The starting design is a 123-residue nanobody modelled against subunit D of bacterial 1,2-phenylacetyl-CoA epoxidase. All structures and binding outcomes here are computed, reflecting how good each interface looks in prediction, and none has been tested by experiment.

Target sequence: MNTVEDVRDALREVLDPEYPISLVDLGLIRGIEVKGSKAEIKLTYTCMGCPAMDMIQDDVRDRILEMDGIDEVDIEVVWETWSRKDITPLGKKRLKEVGVV

Starting nanobody, numbered sequentially along the chain: EVQLLESGGGEVQPGGSLRLSCAASGFTISNANMSWYRQAPGKQREWVSTISVRGRTYYAESVKGRFTISRDNAKNTLYLQMSSLRAEDTAVYYCATYILSGRGRGDDNRLYWGQGTLVTVKP

Here is the predicted structure of the unmutated complex.
């Protein structure tokens, strides 16, 4: 039986394509629910209309479907405001390493 | 020990093509996102392209349609095929990868860079 934290750990392996930090550390994961073998994920974005959004969702879906005991993934894009304060301390450390901040 | 070694840079005329290579050792490239960055003189480093673990490719808007990222898992090598090169593509090109530990929770997650290869597009 997978927990929310098992799903969150899997999402730490899904990186933003521009910044090599996870979607978790970038603060883009806004909700996780696990209902038996179904994972439900709420995802936000740093920019509207970003052409990579479908590909990022596909990477998330593919990674979560690799989990033992998950056979269905539902991703909801939510319009919650994202800001730099949503980035985790680890994410901020990694952004400095790439020379962005 | 993780190492990334870029090659394939050089001088090229506008509209020309180059293929950059990044030989990786110390890890299997199919287990990590692999990226290209570039830095022009006097400018900040900018992202160019990424190929994800699952093989999806992403491009900065400035290179979309002109550059193609790929990898050869048997050779443990990342590539950047550049075409329709312009003066503004002149830069040192770096490959990079972010190696996870502890399912991405650990302090030991590391960003690795190559030493870079220079691409000069002559006017």
């Amino acid at each position: 039986m997978n927990t929310v934290e098992d799903v969150r750990d899997a999402l730490r392996e899904v990186l933003d394509p521009e910044y090599p930090i996870s979607l978790v550390d970038l603060g883009l994961i806004r909700g996780i629910e696990v209902k038996g073998s179904k994972a439900e994920i709420k995802l936000t974005y740093t920019c509207m209309g970003c052409p990579a959004m479908d590909m990022i969702q596909d990477d998330v879906r593919d990674r979560i479907l690799e989990m033992d005991g998950i056979d269905e993934v539902d991703i909801e894009v939510v319009w919650e405001t994202w800001s730099r304060k949503d980035i985790t301390p680890l994410g901020k450390k990694r952004l400095k390493e790439v020379g962005v901040v | 020990e993780v190492q990334l070694l870029e090659s394939g840079g050089g001088e090229v005329q506008p509209g020309g093509s180059l293929r950059l290579s990044c030989a990786a050792s110390g890890f299997t490239i199919s287990n990590a996102n692999m990226s290209w960055y570039r830095q022009a003189p006097g400018k900040q480093r900018e992202w160019v392209s990424t190929i994800s673990v699952r093989g999806r490719t992403y491009y900065a808007e400035s290179v979309k349609g002109r550059f193609t990222i790929s990898r050869d898992n048997a050779k443990n090598t990342l590539y950047l095929q550049m075409s329709s090169l312009r003066a503004e593509d002149t830069a040192v090109y770096y490959c990079a990868t972010y190696i996870l530990s502890g399912r991405g929770r650990g302090d030991d997650n590391r960003l690795y860079w190559g030493q870079g290869t220079l691409v000069t597009v002559k006017p």

The binder's Tyr37, Trp47 and Thr50 hydrogen-bond to the backbone of the target's Val14–Pro20 loop. CDR2 faces a target helix bearing the acidic Asp58, Asp59, Asp62 and Glu66 alongside Arg63, while CDR3 reaches the helices around target Glu13 and Arg94. This design is the first baseline, and all substitutions are in the binder.

Ser35Tyr replaces a CDR1 serine that grazes target Pro17. Predicted affinity is about the same as the baseline's. The tyrosine hydrogen-bonds to the backbone of target Asp16 and rests on Pro20, but binder Tyr58 loses a hydrogen bond, perhaps offsetting the gain. The baseline stands.

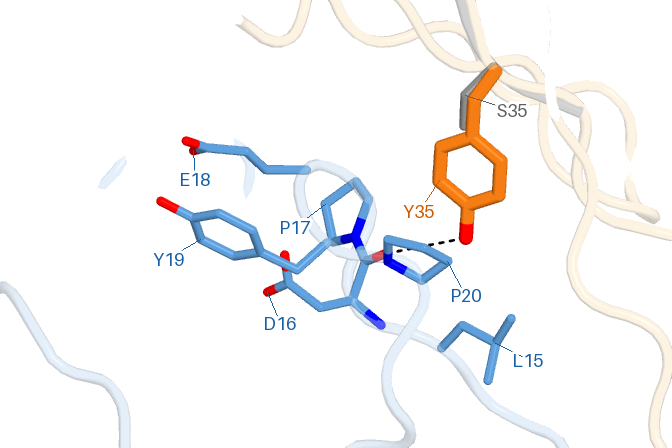
Ser35Tyr is shown beside target Asp16, Pro17 and Pro20, with the old side chain gray, the new one orange and target residues blue. The close-ups each come from a single predicted structure, whose polar contacts are dashed; the text follows the consensus of the predictions, so the two can differ.

Asn33Tyr/Arg56Tyr changes a CDR1 asparagine touching target Leu15 and a CDR2 arginine salt-bridged to target Asp58, Asp59 and Asp62. This variant's predicted binding is stronger, and it becomes the baseline. Tyr33 covers target Val14 and Leu15 and hydrogen-bonds to the Leu15 backbone and Asp59, while Tyr56 lies along the helix, bonding to Asp62. Added aromatic packing may help, though neither substitution can be credited alone.

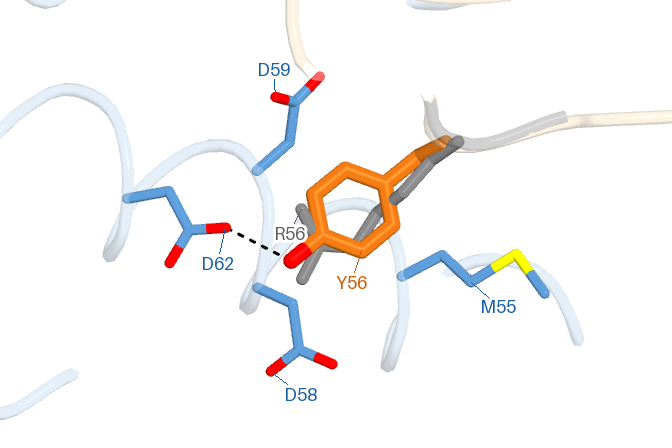
Arg56Tyr is shown with target Met55, Asp58, Asp59 and Asp62.

Arg54Phe replaces a CDR2 arginine that pairs with target Asp59 and lies against Asp62 and Arg63. Predicted binding goes up, and Phe54 joins the baseline. Its ring contacts target Asp62, Arg63 and Glu66, probably preserving packing while relieving repulsion from Arg63.

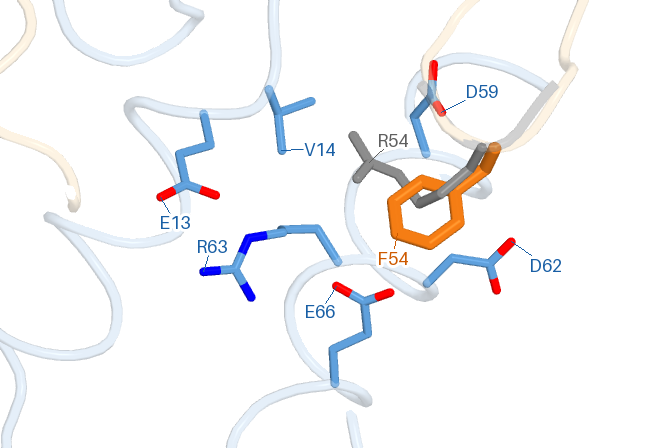
Arg54Phe is shown with target Asp59, Asp62, Arg63 and Glu66.

Arg103Asp/Arg105Asn changes two CDR3 arginines, the first near target Arg63 and the second brushing Arg12 and Leu90. Variant and baseline are predicted to bind alike, so the baseline stays. Neither new residue holds a contact, suggesting that these side chains are peripheral.

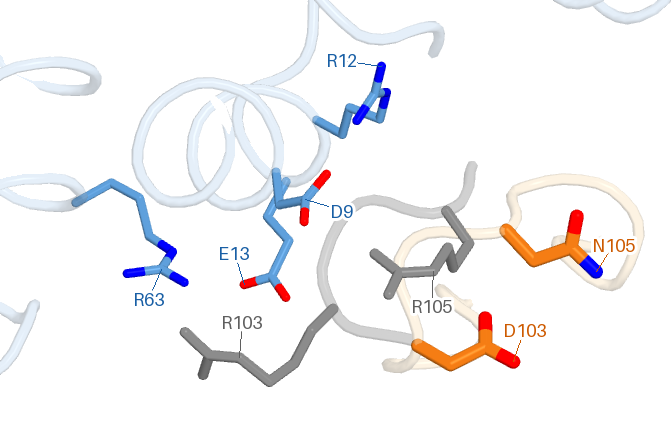
Arg103Asp/Arg105Asn is shown with target Asp9, Arg12, Glu13 and Arg63.

Tyr58Met replaces a CDR2 ring that contacts target Pro17, Ala52, Met55 and Ile56 and hydrogen-bonds to Asp59 and the helix backbone. Modelled engagement remains roughly steady, and Tyr58 is kept. Methionine touches target Pro17, Pro51 and Ala52, while binder Tyr33 takes up a bond to Asp59, which may compensate.

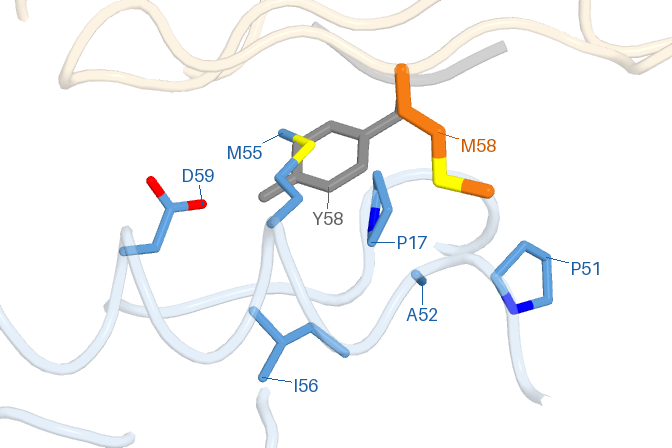
Tyr58Met is shown with target Pro17, Pro51, Ala52 and Asp59.

Gly104Asn alters a CDR3 glycine whose backbone bonds to target Asp9 and Arg12. Computed affinity seems about the same, and the baseline holds. The asparagine leans on target Asp9 without those bonds, which therefore appear dispensable.

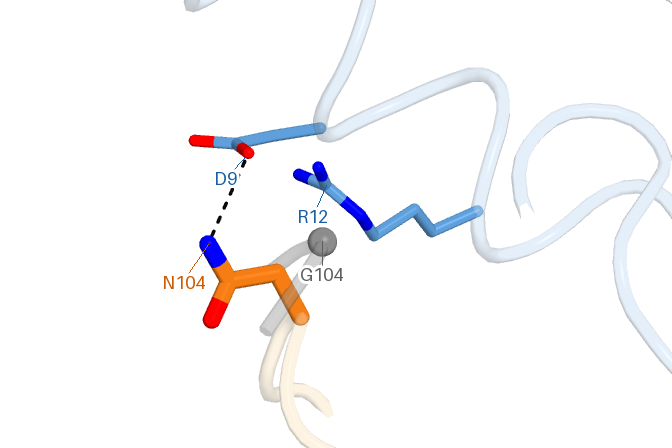
Gly104Asn is shown with target Asp9 and Arg12.

Tyr56Trp/Tyr58Asn exchanges both CDR2 tyrosines, one lying on target Asp58, Asp59 and Asp62, the other spanning Pro17 and the helix. Here predicted binding is weaker than the baseline's. Trp56 keeps the hydrogen bond to target Asp62, but Asn58 reaches only Pro17. Lost nonpolar packing at 58 is a plausible cause, although the bulkier tryptophan may contribute.

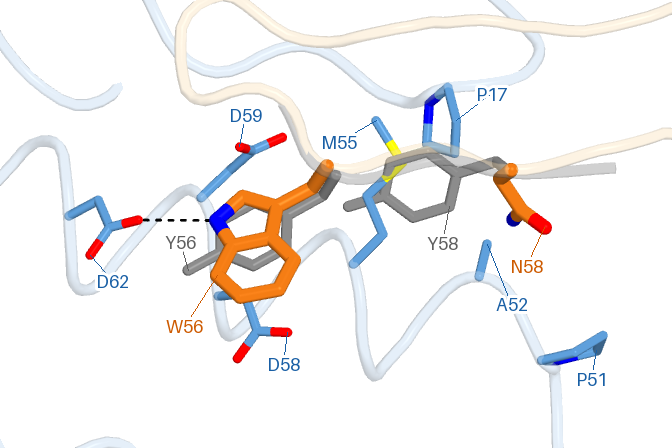
Tyr56Trp/Tyr58Asn is shown with target Pro17, Met55, Asp59 and Asp62.

Tyr33Lys replaces the ring that rests on target Leu15 and bonds to its backbone. Predicted binding drops sharply. The variant cannot be placed reliably, so its contacts are unknown, but a flexible, charged chain is presumably a poor cover for this nonpolar part of the loop.

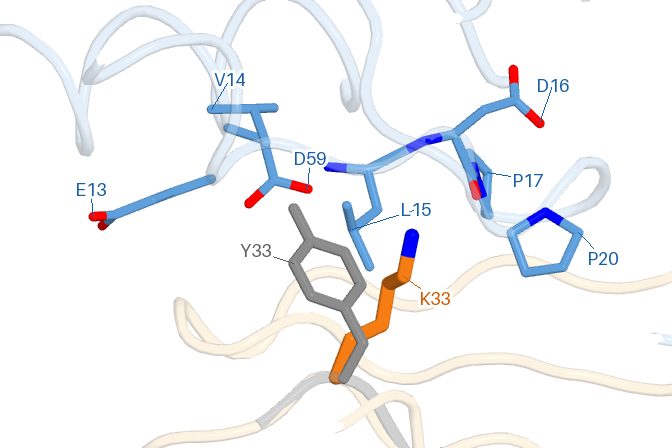
Tyr33Lys is overlaid on the baseline's pose, near target Val14, Leu15 and Asp59.

Tyr33Leu/Asn109Arg changes the same tyrosine and a CDR3 asparagine whose backbone bonds to target Arg94. Against the baseline, the variant is predicted to bind far more weakly. Leu33 still touches target Leu15 but has no hydroxyl to bond with. Arg109 bonds to the backbone of target Arg12 while bringing positive charge near Arg94. Either change could be responsible.

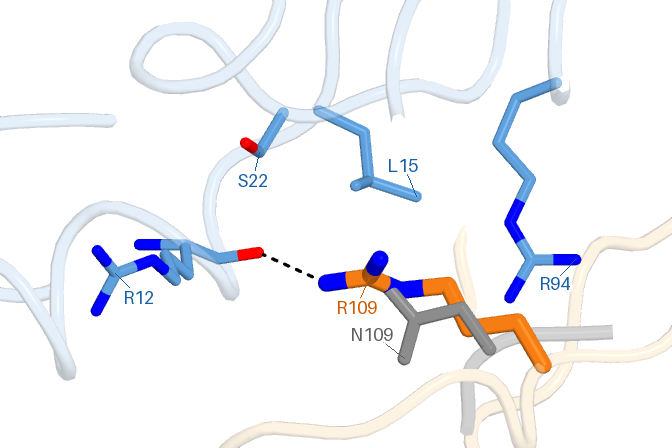
Asn109Arg is shown with target Arg12, Leu15 and Arg94.

Tyr56Glu/Gly102His alters the tyrosine on the target's aspartate cluster and a CDR3 glycine skimming target Glu13. Modelled engagement fades greatly. His102 remains marginal, whereas Glu56 puts a carboxylate beside target Asp58 and Asp59, making repulsion the likelier explanation.

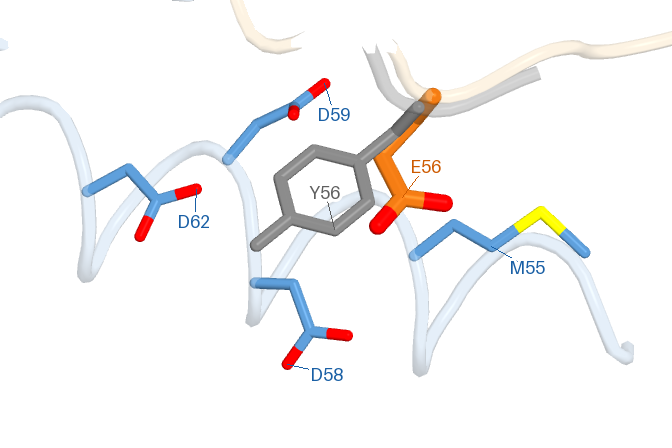
Tyr56Glu is shown with target Met55, Asp58, Asp59 and Asp62.

Tyr33Gly/Ser52Gly replaces the ring on target Leu15 and a CDR2 serine hydrogen-bonded to target Asp59. Predicted affinity is far lower, and no dependable arrangement emerges. Two glycines would remove both side-chain contacts and might also loosen the loops.

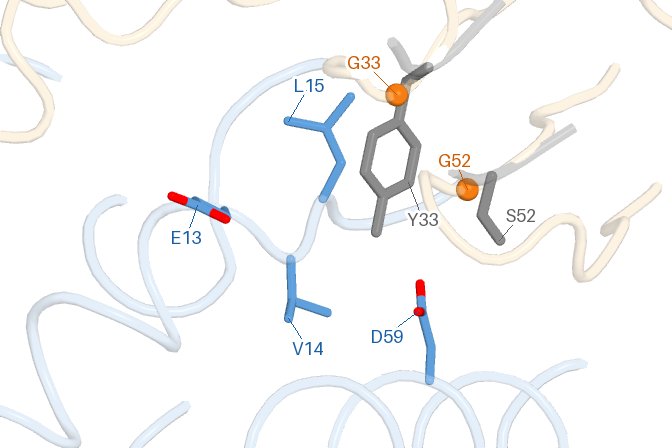
Tyr33Gly/Ser52Gly is shown with target Val14, Leu15 and Asp59.

Gly102Ala/Arg105Lys changes CDR3 residues in faint contact with target Glu13 and with Arg12 and Leu90, respectively. Computed binding is on par with the baseline, which is retained. Ala102 has no lasting partner and Lys105 only brushes target Leu90, as befits positions at the rim.

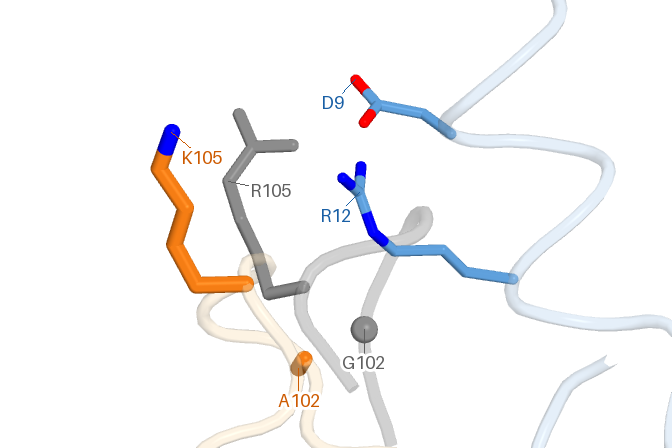
Gly102Ala/Arg105Lys is shown with target Asp9 and Arg12.

Gly106Ile replaces a CDR3 glycine whose backbone bonds to target Arg94. Predicted binding stays put, as does the baseline. The isoleucine merely grazes that arginine, so the lost bond probably matters little.

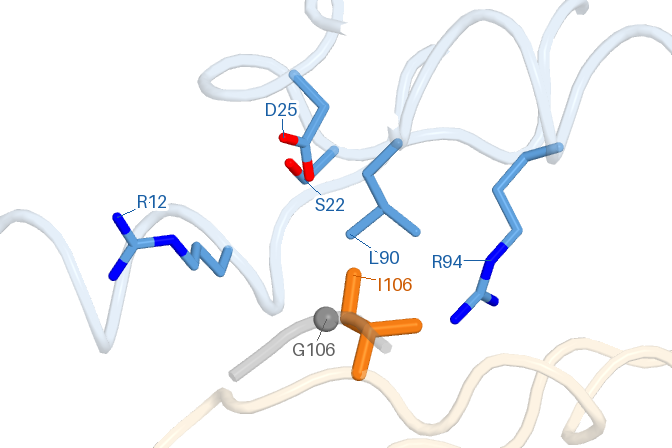
Gly106Ile is shown with target Arg12, Leu90 and Arg94.

Thr57Gln/Tyr98Asn changes a CDR2 threonine at the edge of target Met55 and a CDR3 tyrosine seated on target Leu15 and Pro20. Engagement is expected to fall steeply, and the model finds no trustworthy placement. Loss of the ring against the loop is the more probable cause, though the two substitutions are not separated.

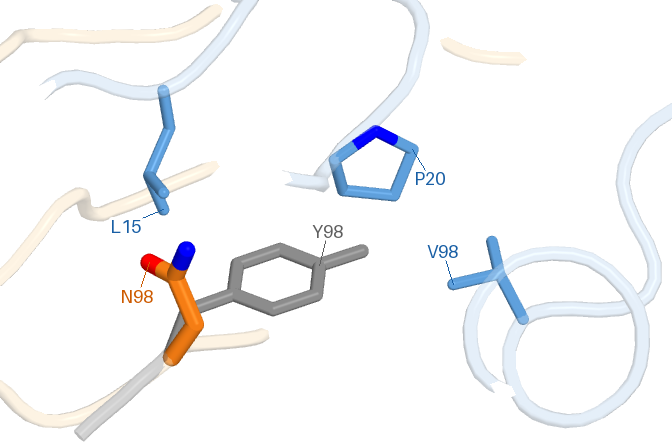
Tyr98Asn is overlaid on the baseline's pose, near target Leu15, Pro20 and Val98.

Tyr56Lys/Arg103Gly replaces the tyrosine bonded to target Asp62 and the arginine near target Arg63. Predicted affinity is lower than the baseline's. Lys56 lies on target Met55, Asp58 and Asp59 and salt-bridges Asp62, while Gly103 makes only glancing contacts. These interactions look suitable and do not explain the decline.

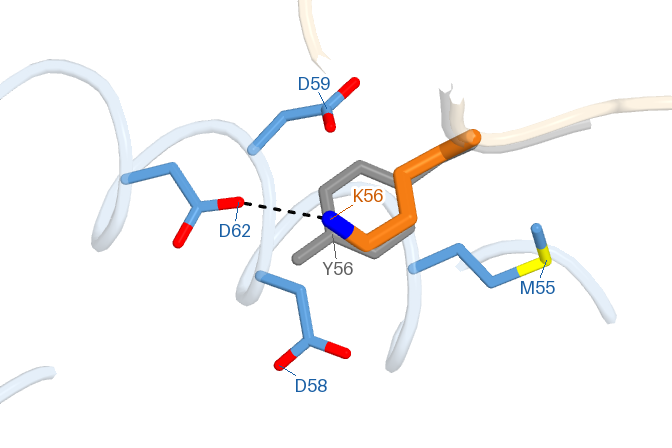
Tyr56Lys is shown with target Met55, Asp58, Asp59 and Asp62.

Phe54Gly/Tyr56Arg exchanges the ring on target Asp62, Arg63 and Glu66 and the ring on the aspartate cluster. Modelled binding is comparable to that of the baseline, which stays. Gly54 scarcely reaches the helix, but Arg56 salt-bridges target Asp58, Asp59 and Asp62, possibly making up for the lost packing.

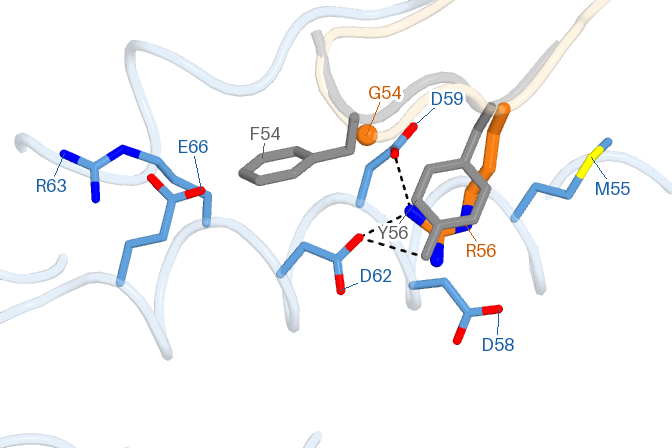
Phe54Gly/Tyr56Arg is shown with target Asp58, Asp59, Asp62 and Arg63.

Tyr33Leu/Tyr56Leu replaces the tyrosines hydrogen-bonded to the target's Leu15 backbone and Asp62. Predicted binding goes down heavily, and the complex is too uncertain to assign contacts. Leucine offers neither the ring nor the hydroxyl, and the result fits the other losses seen when Tyr33 is replaced.

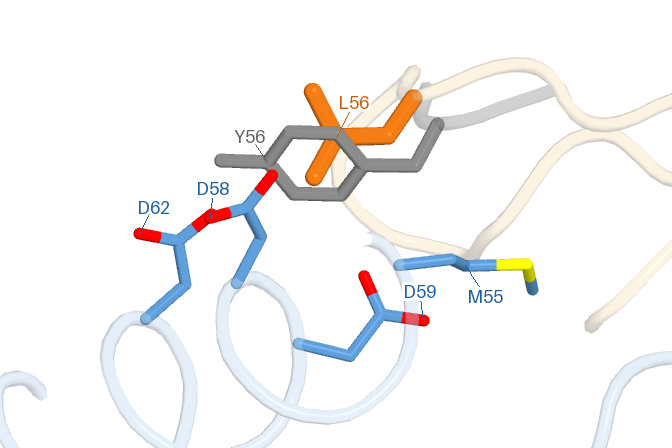
Tyr56Leu is shown with target Met55, Asp58, Asp59 and Asp62.

Leu100His/Arg110Glu changes a CDR3 leucine resting on target Glu13 and an arginine with no stable target partner. Variant and baseline are expected to bind about equally, and the baseline is kept. His100 maintains the contact and Glu110 stays unengaged, suggesting that both positions are tolerant.

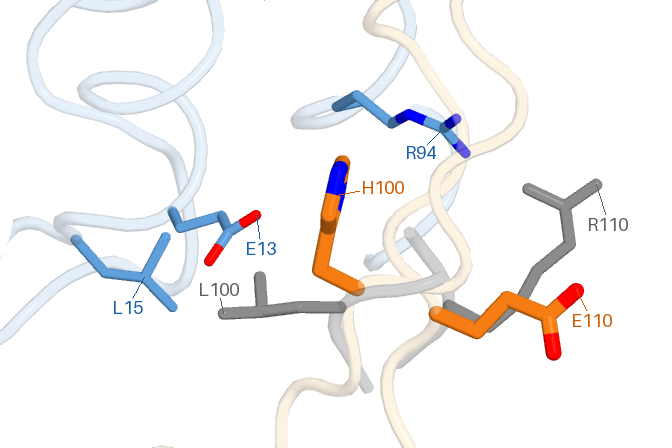
Leu100His/Arg110Glu is shown with target Glu13, Leu15 and Arg94.

Ser35Tyr/Tyr56Arg replaces a serine that has no persistent contact in this baseline and the tyrosine on target Asp58, Asp59 and Asp62. Predicted engagement intensifies, and the variant becomes the baseline. Tyr35 bonds to the backbone of target Asp16 and fits against Pro17, Tyr19 and Pro20. Arg56 salt-bridges target Asp59 and Asp62, and binder Tyr33 and Phe54 gain contacts with Asp59. Each substitution appeared earlier in a neutral variant, so the benefit may depend on their pairing or on having both Tyr33 and Phe54 present.

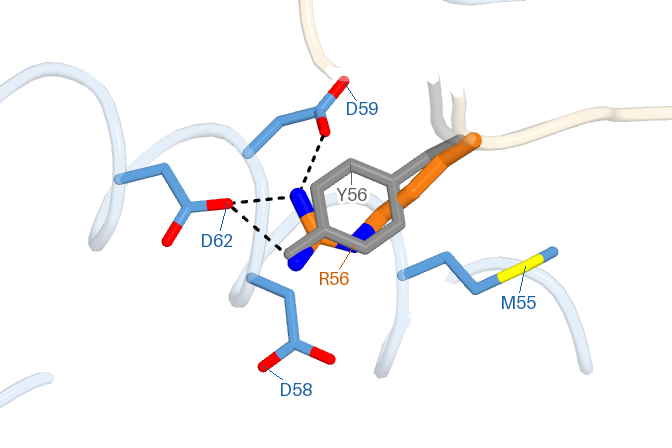
Tyr56Arg is shown with target Met55, Asp58, Asp59 and Asp62.

This variant is the best overall, with a confidently modelled interface and far better predicted binding than the start. Its net substitutions are Asn33Tyr/Ser35Tyr/Arg54Phe, position 56 having returned to arginine.

Final sequence: EVQLLESGGGEVQPGGSLRLSCAASGFTISNAYMYWYRQAPGKQREWVSTISVFGRTYYAESVKGRFTISRDNAKNTLYLQMSSLRAEDTAVYYCATYILSGRGRGDDNRLYWGQGTLVTVKP

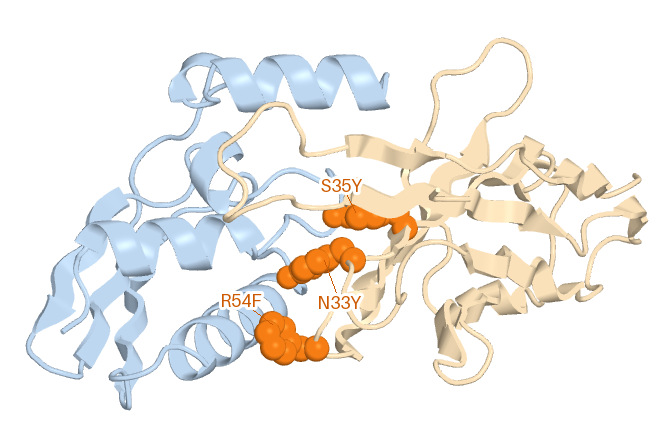
The final complex is shown with the target pale blue, the binder pale orange and the Asn33Tyr/Ser35Tyr/Arg54Phe side chains as orange spheres.

The predictions favor a binder that surrounds the target's Val14–Pro20 loop with aromatic side chains able to pack and hydrogen-bond. Binder Tyr33 has the clearest support, since every variant replacing it fares far worse. Tyr98 probably matters too, and Tyr35 extends the coverage in the final combination. Tyr37, Trp47 and Thr50 also hold this loop but are never varied.

Along the acidic helix, the predictions favor an uncharged ring at binder position 54, beside target Arg63, and arginine or tyrosine at 56, facing the aspartates. Position 58 accepts tyrosine or methionine, both offering a sizeable nonpolar surface. CDR3 positions 100, 102–106 and 110 tolerate various substitutions without predicted gain. Best avoided are replacing Tyr33 and keeping arginine at 54 and, on the less direct evidence of paired substitutions, glutamate or lysine at 56, asparagine at 58 or 98, and arginine at 109.